The target is FlbD, a bacterial flagellar protein, and the binder is a 122-residue nanobody. The site combines a strand of FlbD, whose backbone is available for hydrogen bonding, with helical surface that mixes hydrophobic and charged side chains. Every structure and outcome here is a computed prediction, with no laboratory measurement behind it.

The target's sequence: MVILKRINGKEFVLNSDLIEFIEATPDTIVTLTNGKKIVVKETVEEVIDKVINYKREIYKSLLNIGNEV

The starting nanobody: QVQLVESGGGSVQPGGSLRLSCVVSGYISGVLEVGWFRQVPGKGLEWVSGILWSDGAPYYADSVKGRFTISQDNAKNTVYLQMNSLKPEDTAMYYCAAYNYDEPRRTLRRYWGKGTQVTVSS

Co-folded model of the target and the binder:
């Protein structure tokens, strides 16, 4: 899950597993697996960084093992 | 521009093991992540596991943790999913998927394989 911003600045949560592609034209457009398009404030590179950082945090949680709060 | 070819599916009894392979070809310099999804007929796609291409950091859905292991062989551009302690609930079509970033065009796109069937039944 990642937090992104719409053009109007409103934040929303996106399941990054639903992203089909991301392009810049010149706004950043996220296309989901169902064909829905969302325009976001982040650059393509910023969205990628957020998704990768989230996945690394999942991996760190696995290494820490157990019911860490 | 990225092609994914799965193999290693088949039929096994409960408690058995299979190893899926996904060969990645084409424009692979932009690959950021390779992973696996599965689909049971009449249900949506379920994410199973993924591996970050750059450092091999693996991650798993809760339903497969401790039973499945994802790994990579960068020399062969191949990702493996070792599936142990298989259950009937693991029966599905398994799809390899990759994220590829085309830096000159500033485009991230997911590519899909054709899938490989895994059937767990007695």
């Amino acid at each position: 899950m990642v937090i992104l911003k719409r053009i109007n600045g409103k934040e929303f949560v996106l399941n990054s597993d639903l992203i089909e592609f991301i392009e810049a034209t010149p706004d950043t457009i996220v296309t989901l697996t169902n064909g829905k398009k969302i325009v976001v404030k982040e650059t393509v590179e910023e969205v990628i960084d957020k998704v990768i950082n989230y996945k690394r945090e999942i991996y760190k949680s696995l290494l820490n093992i157990g019911n860490e709060v | 521009q990225v092609q994914l070819v799965e193999s290693g599916g088949g039929s096994v009894q409960p408690g058995g093991s299979l190893r899926l392979s996904c060969v990645v070809s084409g424009y692979i310099s932009g690959v950021l992540e390779v992973g696996w999804f599965r689909q049971v007929p009449g249900k949506g796609l379920e994410w199973v596991s993924g591996i970050l291409w750059s450092d091999g950091a693996p991650y798993y859905a809760d339903s497969v943790k401790g039973r499945f292991t994802i790994s990579q062989d960068n020399a062969k551009n191949t990702v493996y999913l070792q599936m142990n302690s298989l259950k009937p609930e693991d029966t599905a079509m398994y799809y390899c998927a990759a994220y590829n970033y085309d830096e000159p065009r500033r485009t991230l796109r997911r590519y899909w394989g054709k899938g490989t069937q895994v059937t767990v039944s007695s």

Residues are numbered sequentially along each chain, without an antibody numbering scheme. Each round modifies the incumbent, the best design so far.

## Round 1

What does Y99T + Y101I do in CDR3? Computed binding goes down, and no reliable pose emerges. The binder's Tyr99 originally hydrogen-bonds to the backbone of target Ser16 and Ile19, and its Tyr101 to target Glu45. Threonine is much shorter and isoleucine has no hydroxyl, so both links are plausibly at risk.

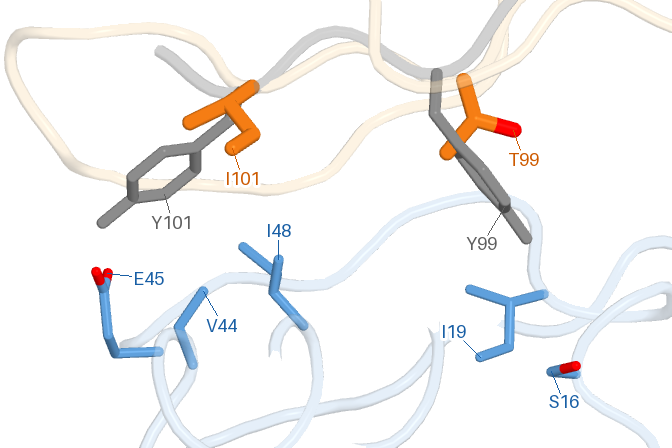
Y99T + Y101I, with old side chains gray, new ones orange, and target residues, including Ser16, Ile19 and Glu45, blue. Throughout, dashed lines are the polar contacts of just the one model drawn; only those that persist from model to model count as bonds in the text.

## Round 2

How does L32R + P58L + R110Q fare? It is expected to hurt badly, and the complex cannot be modelled with confidence. The binder trades a leucine against target Ile48 for a charge, replaces a proline against target Tyr59, and shortens the arginine that bonds to target Asp17's backbone. Any of these could matter.

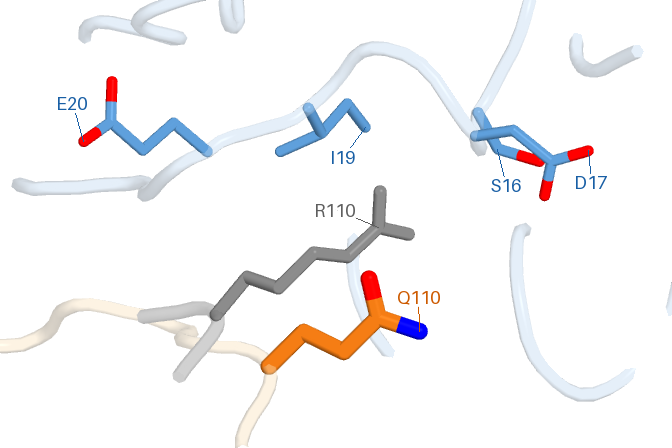
R110Q near target Asp17 and Glu20.

## Round 3

Does CDR2 benefit from A57F + Y59W? The pair is computed to be unfavorable. The binder's Ala57 rests against target Tyr59, while its own Tyr59 hydrogen-bonds to target Lys55. Larger rings might crowd this helix, though the pose is too uncertain to tell.

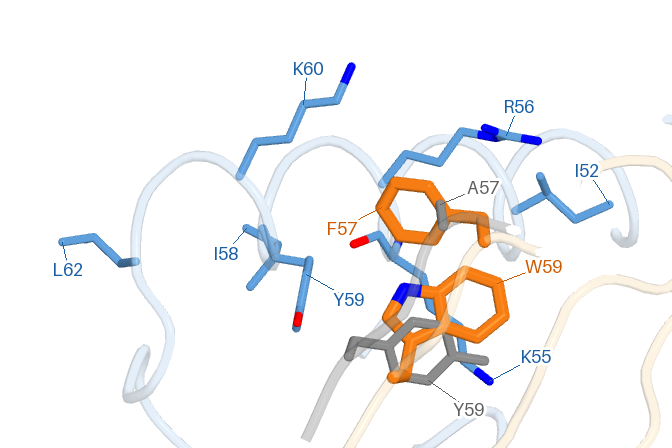
A57F + Y59W near target Lys55 and Tyr59.

## Round 4

What about P58T + T107Q? Computed binding goes up, making this the incumbent. The binder's Thr107 only grazes the target strand, whereas the longer Gln107 lies against target Phe21 and Glu23. That reach may explain the gain, since binder Thr58 has less contact with target Tyr59 than proline did, and packing on target Val44, Ile48 and Leu62 thins elsewhere.

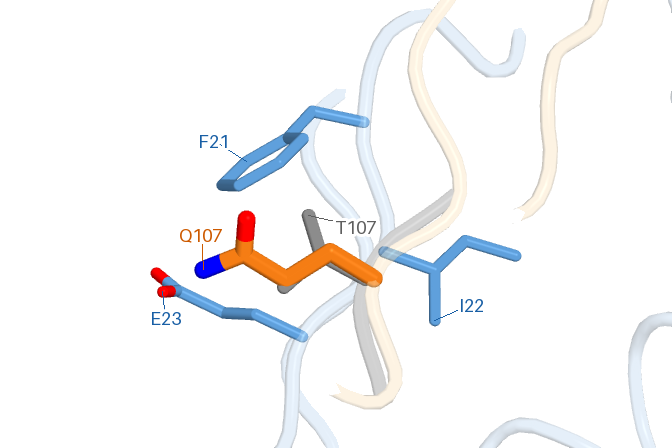
T107Q beside target Phe21, Ile22 and Glu23.

## Round 5

Where does A57L + Y59I + Y99H lead? It is expected to help greatly, and all three substitutions carry forward. The binder's Leu57 adds target Arg56 to its contact with target Tyr59, although binder Leu52 loses Arg56. Binder Ile59 keeps target Lys55 and adds Ile58. Binder His99 gives up target Ser16 but retains the bond to Ile19's backbone. Better hydrophobic coverage of the helix is a reasonable guess, but no substitution is isolated.

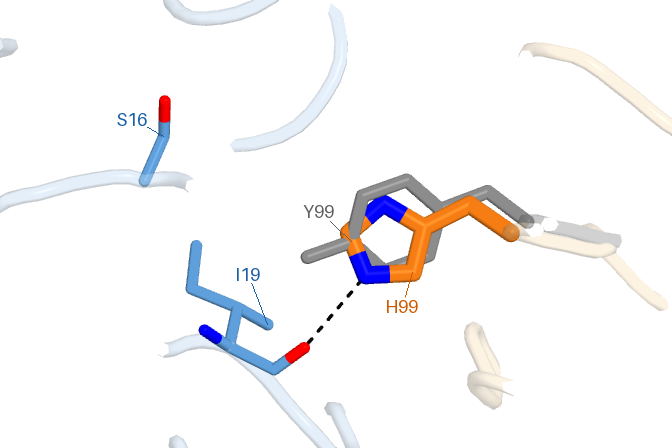
Y99H beside target Ser16 and Ile19.

## Round 6

Is L57Y + R106H + R109S favorable? No, computed binding falls sharply. The binder's Arg106 salt bridge to target Glu45 becomes a hydrogen bond from histidine, which is usually uncharged and probably a weaker partner. Binder Tyr57 also loses target Tyr59, while binder Ser109 still touches target Phe21.

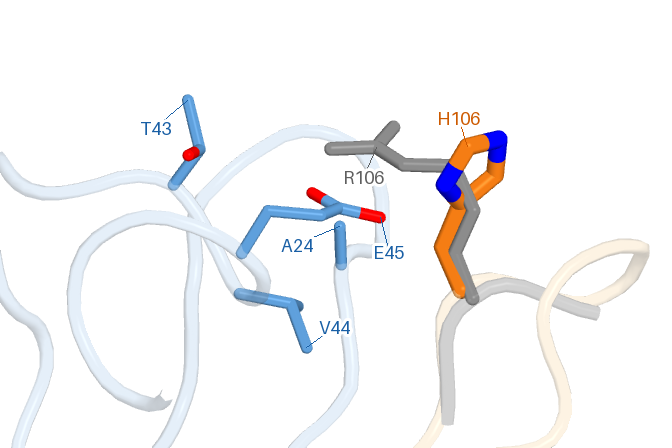
R106H near target Val44 and Glu45.

## Round 7

What follows from L52W + H99Y + R110H? The set is computed to be strongly unfavorable. The binder's Trp52 leaves target Ile52 for Lys55, Arg56 and Tyr59. Binder Tyr99 bonds to target Ser16 instead of Ile19, and binder His110 to target Ile19 instead of Asp17. The interface appears to shift, bringing binder Glu33 near the like charge of target Asp17.

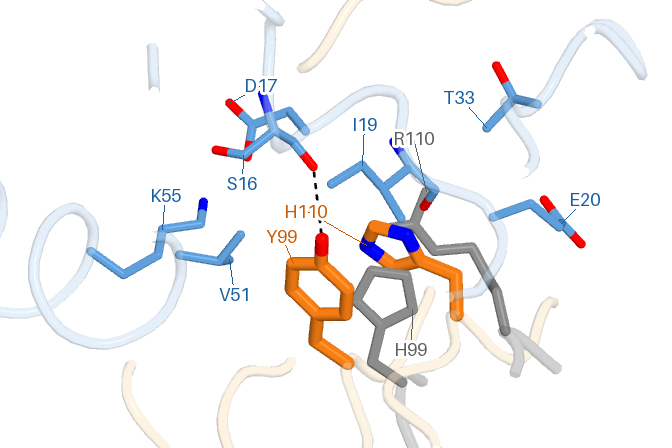
H99Y + R110H near target Ser16, Asp17, Ile19 and Glu20.

## Round 8

Can T58W + I59Y + R110I improve things? It is expected to hurt considerably, and no dependable pose remains. At binder position 110, isoleucine's side chain cannot donate a hydrogen bond to target Asp17's backbone. The two new rings in CDR2 may contribute too.

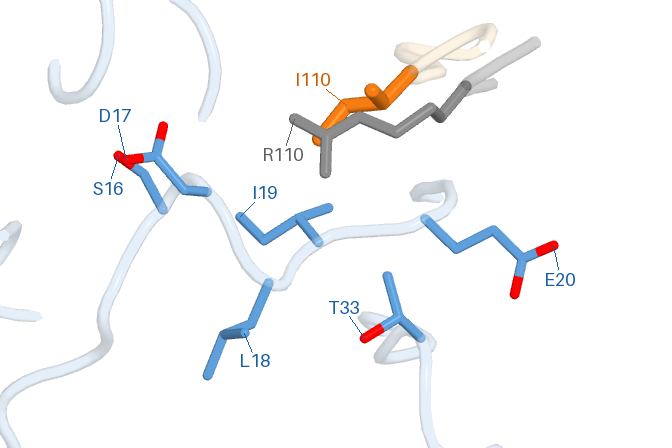
R110I near target Asp17 and Glu20.

## Round 9

And E33W + L57Y + R110K? Computed binding drops steeply, leaving the pose unresolved. Tryptophan cannot form the salt bridge between binder Glu33 and target Lys55. Lysine preserves the charge at binder position 110, but the accompanying changes obscure whether that is enough.

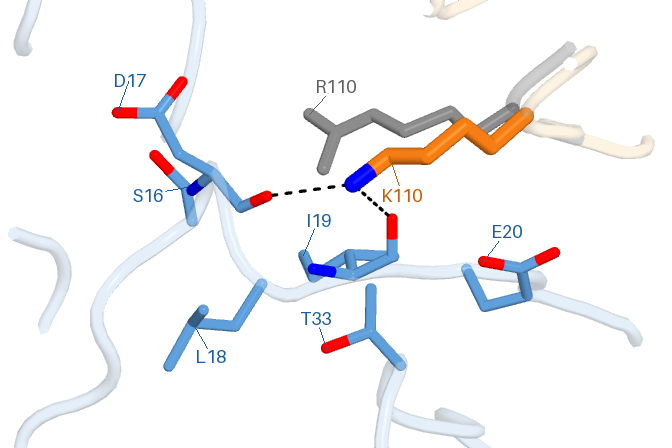
R110K near target Asp17 and Glu20.

## Round 10

How about L52I + R106Q + R110T? The computed effect is very unfavorable, with no trustworthy pose. The binder loses both arginines that tie it to target Glu45 and Asp17. That seems more disruptive than reshaping the leucine against target Ile52, though the effects cannot be separated.

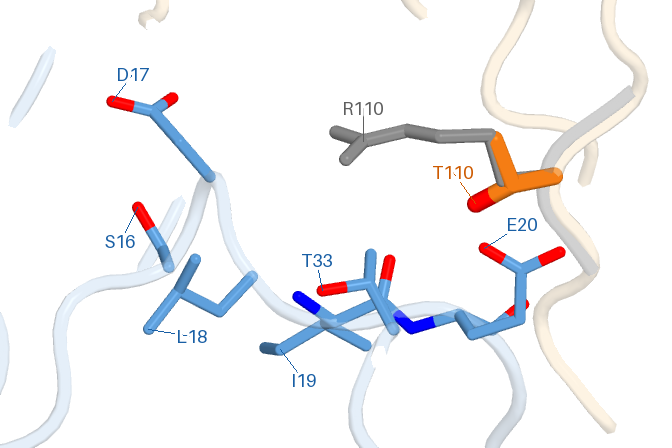
R110T, overlaid on the incumbent's pose, near target Asp17 and Glu20.

## Round 11

What happens with T58D + R106Y + L108V? Computed binding goes far down. The binder's Tyr106 only brushes the target, and the salt bridge to target Glu45 disappears, a likely cause. Binder Val108 keeps leucine's contacts with target Ile22 and Ile48, and binder Asp58 stays peripheral. Packing on target Ile52 and Lys55 also declines.

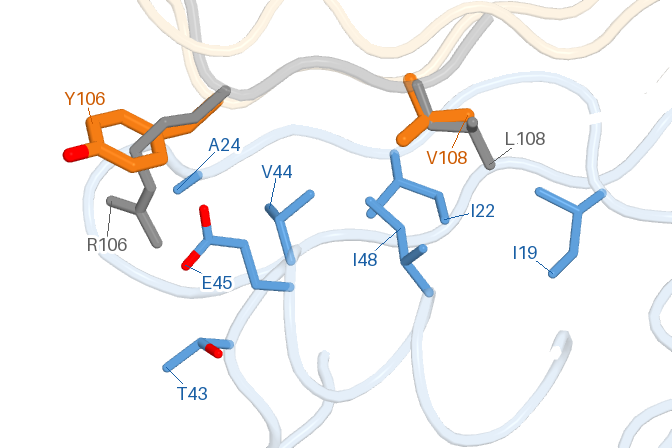
R106Y + L108V near target Ile22, Glu45 and Ile48.

## Round 12

Does R106N + R110L help? It is expected to do substantial harm, and the binder cannot be placed reliably. Only the two arginines change, suggesting that at least one matters greatly. Asparagine cannot form a salt bridge with target Glu45, and leucine offers no side-chain donor to target Asp17.

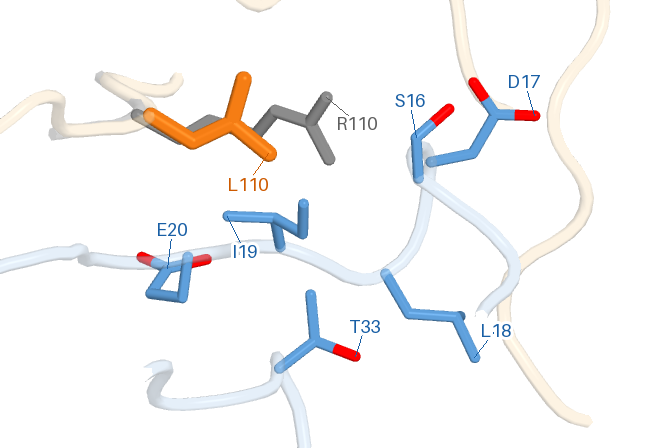
R110L, overlaid on the incumbent's pose, near target Asp17 and Glu20.

## Round 13

What comes of R106S + L108F? A large fall in computed binding, with an uncertain pose. Serine removes the binder's charge opposite target Glu45, and phenylalanine may be too bulky where binder Leu108 fits against target Ile22 and Ile48.

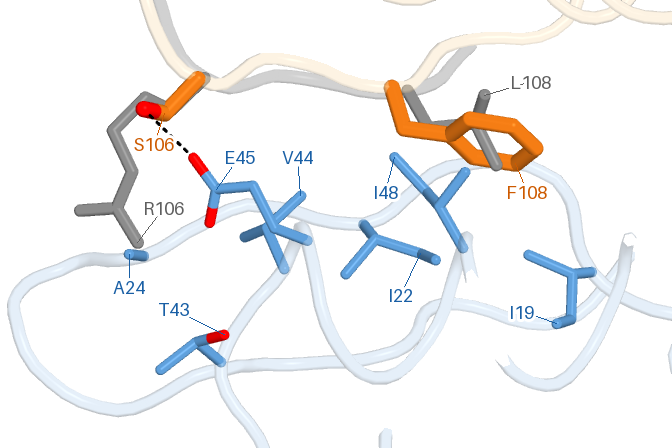
R106S + L108F near target Ile22, Glu45 and Ile48.

## Round 14

Is L32F + H99F + L108S any better? It is computed to be much less favorable. The binder's Phe32 reaches target Ile52 as well as Ile48, but binder Phe99 cannot keep histidine's bond to target Ile19. Binder Ser108 retains leucine's partners with less hydrophobic surface. The bond to target Asp17 and some helix packing also go, so the damage looks distributed.

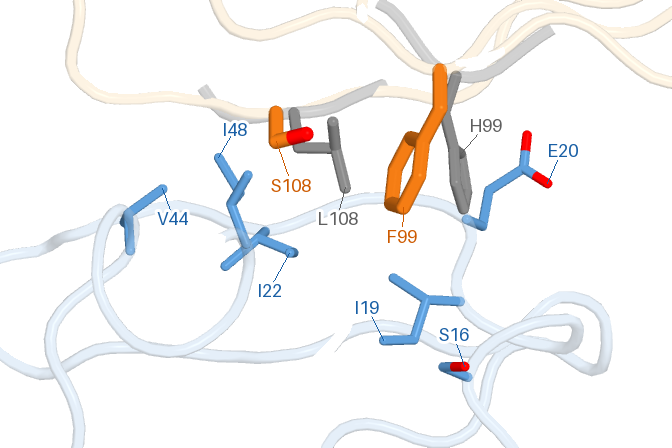
H99F + L108S near target Ile19, Ile22 and Ile48.

## Round 15

How does H99Y + Y101M compare? Computed binding declines heavily, and no convincing pose is found. Tyrosine at binder position 99 was compatible with the starting pose, which casts some suspicion on methionine: it lacks the hydroxyl that links binder Tyr101 to target Glu45. Losing histidine may also cost something.

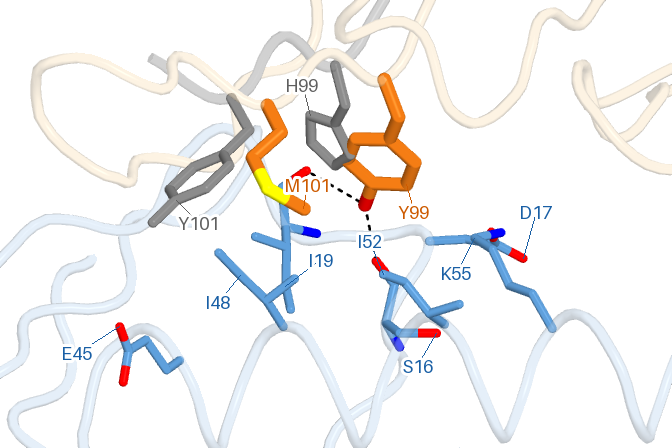
H99Y + Y101M near target Ile19, Glu45 and Ile48.

## Round 16

What does L52W + L57F + I59P bring? It is expected to hurt severely. The binder's Trp52 and Phe57 both spread onto target Lys55, while binder Pro59 loses target Ile58 and scarcely meets Lys55. Binder Glu33 loses its salt bridge to that lysine, perhaps because the rings displace it.

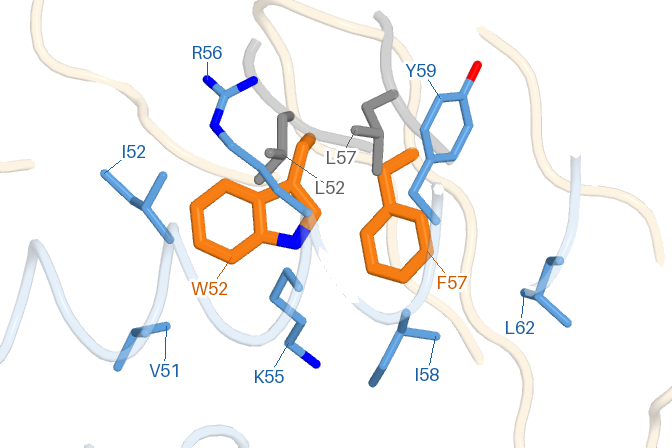
L52W + L57F near target Ile52, Lys55 and Tyr59.

## Round 17

What is the effect of D55E + L57A + I59L? Computed binding rises, and this becomes the incumbent. The binder's longer Glu55 keeps the salt bridge to target Arg56 and now packs against it too. Binder Ala57 gives up Arg56 but still meets target Tyr59, and binder Leu59 adds that tyrosine to target Lys55 and Ile58. The neighbors seem to take over the work of binder Leu57.

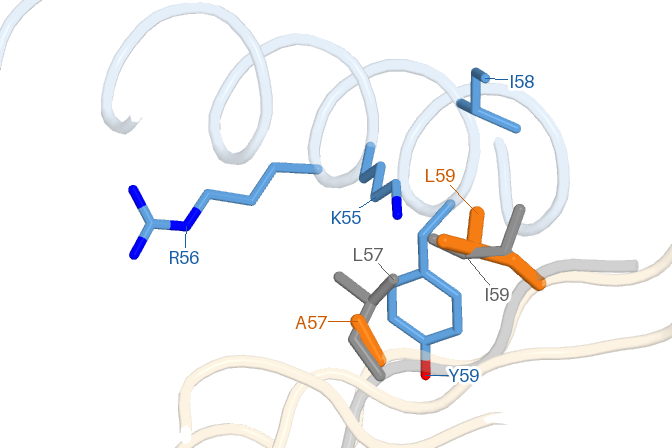
L57A + I59L along target Lys55, Arg56, Ile58 and Tyr59.

## Round 18

Does Q107M + L108F + R110D pay off? It is computed to be highly unfavorable, with no credible pose. Methionine forgoes the hydrogen bond that binder Gln107 now makes to target Glu23, and phenylalanine adds bulk by target Ile22. Aspartate puts a negative charge near target Asp17 and Glu20, where repulsion is plausible.

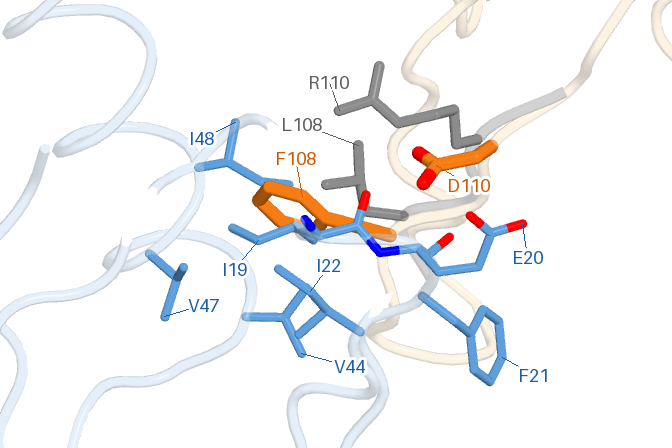
L108F + R110D, overlaid on the incumbent's pose, near target Glu20 and Ile22.

## Round 19

What about H99L + R106K? Computed binding goes down a long way, and the pose is in doubt. Leucine cannot reproduce binder His99's bond to target Ile19. Lysine could still pair with target Glu45, so either that lost bond or arginine's particular shape may be responsible.

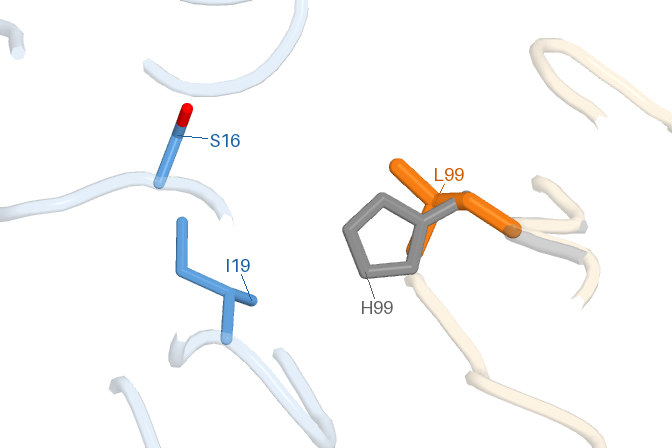
H99L, overlaid on the incumbent's pose, near target Ser16 and Ile19.

## What FlbD wants from a binder

The best design comes from round 17 and carries D55E + P58T + Y59L + Y99H + T107Q. Its interface is modelled confidently, and its predicted binding is far better than the starting design's.

Its sequence: QVQLVESGGGSVQPGGSLRLSCVVSGYISGVLEVGWFRQVPGKGLEWVSGILWSEGATLYADSVKGRFTISQDNAKNTVYLQMNSLKPEDTAMYYCAAHNYDEPRRQLRRYWGKGTQVTVSS

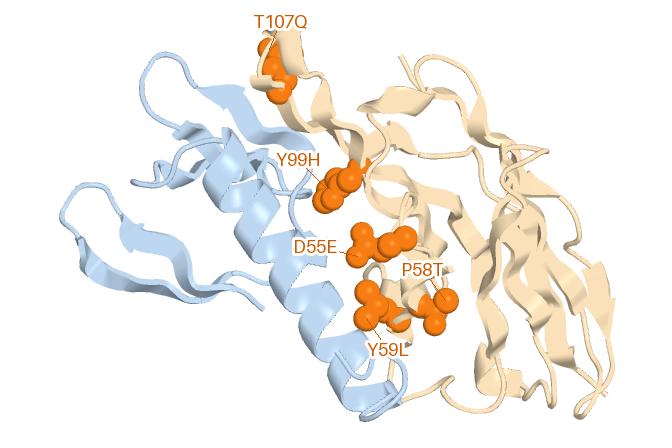
The final complex, with the target pale blue, the binder pale orange, and side chains that differ from the start as orange spheres.

Along the target's strand, the predictions favor backbone pairing from binder Leu108 and Arg110 to target Ile22 and Glu20. They also favor side chains that donate hydrogen bonds: binder His99 and Arg110 to the backbone of target Ile19 and Asp17, and binder Gln107 and Trp112 to target Glu23 and Glu20.

On the helices, they favor complementary charges, with binder Arg106 facing target Glu45, binder Glu33 facing target Lys55, and binder Glu55 facing target Arg56. Binder Tyr101 supports Glu45 with its hydroxyl. Moderate hydrophobic side chains fill in between: binder leucines 108, 52 and 59 cover target Ile48, Ile52 and Ile58, respectively, and alanine suffices at binder position 57.

The predictions argue against new bulky aromatics in CDR2, removing the hydrogen-bonding group at binder position 99 or 101, and replacing binder Arg106, Leu108 or Arg110. Every such variant loses computed binding, but each carries several substitutions, so the pattern is firmer than the verdict on any single residue.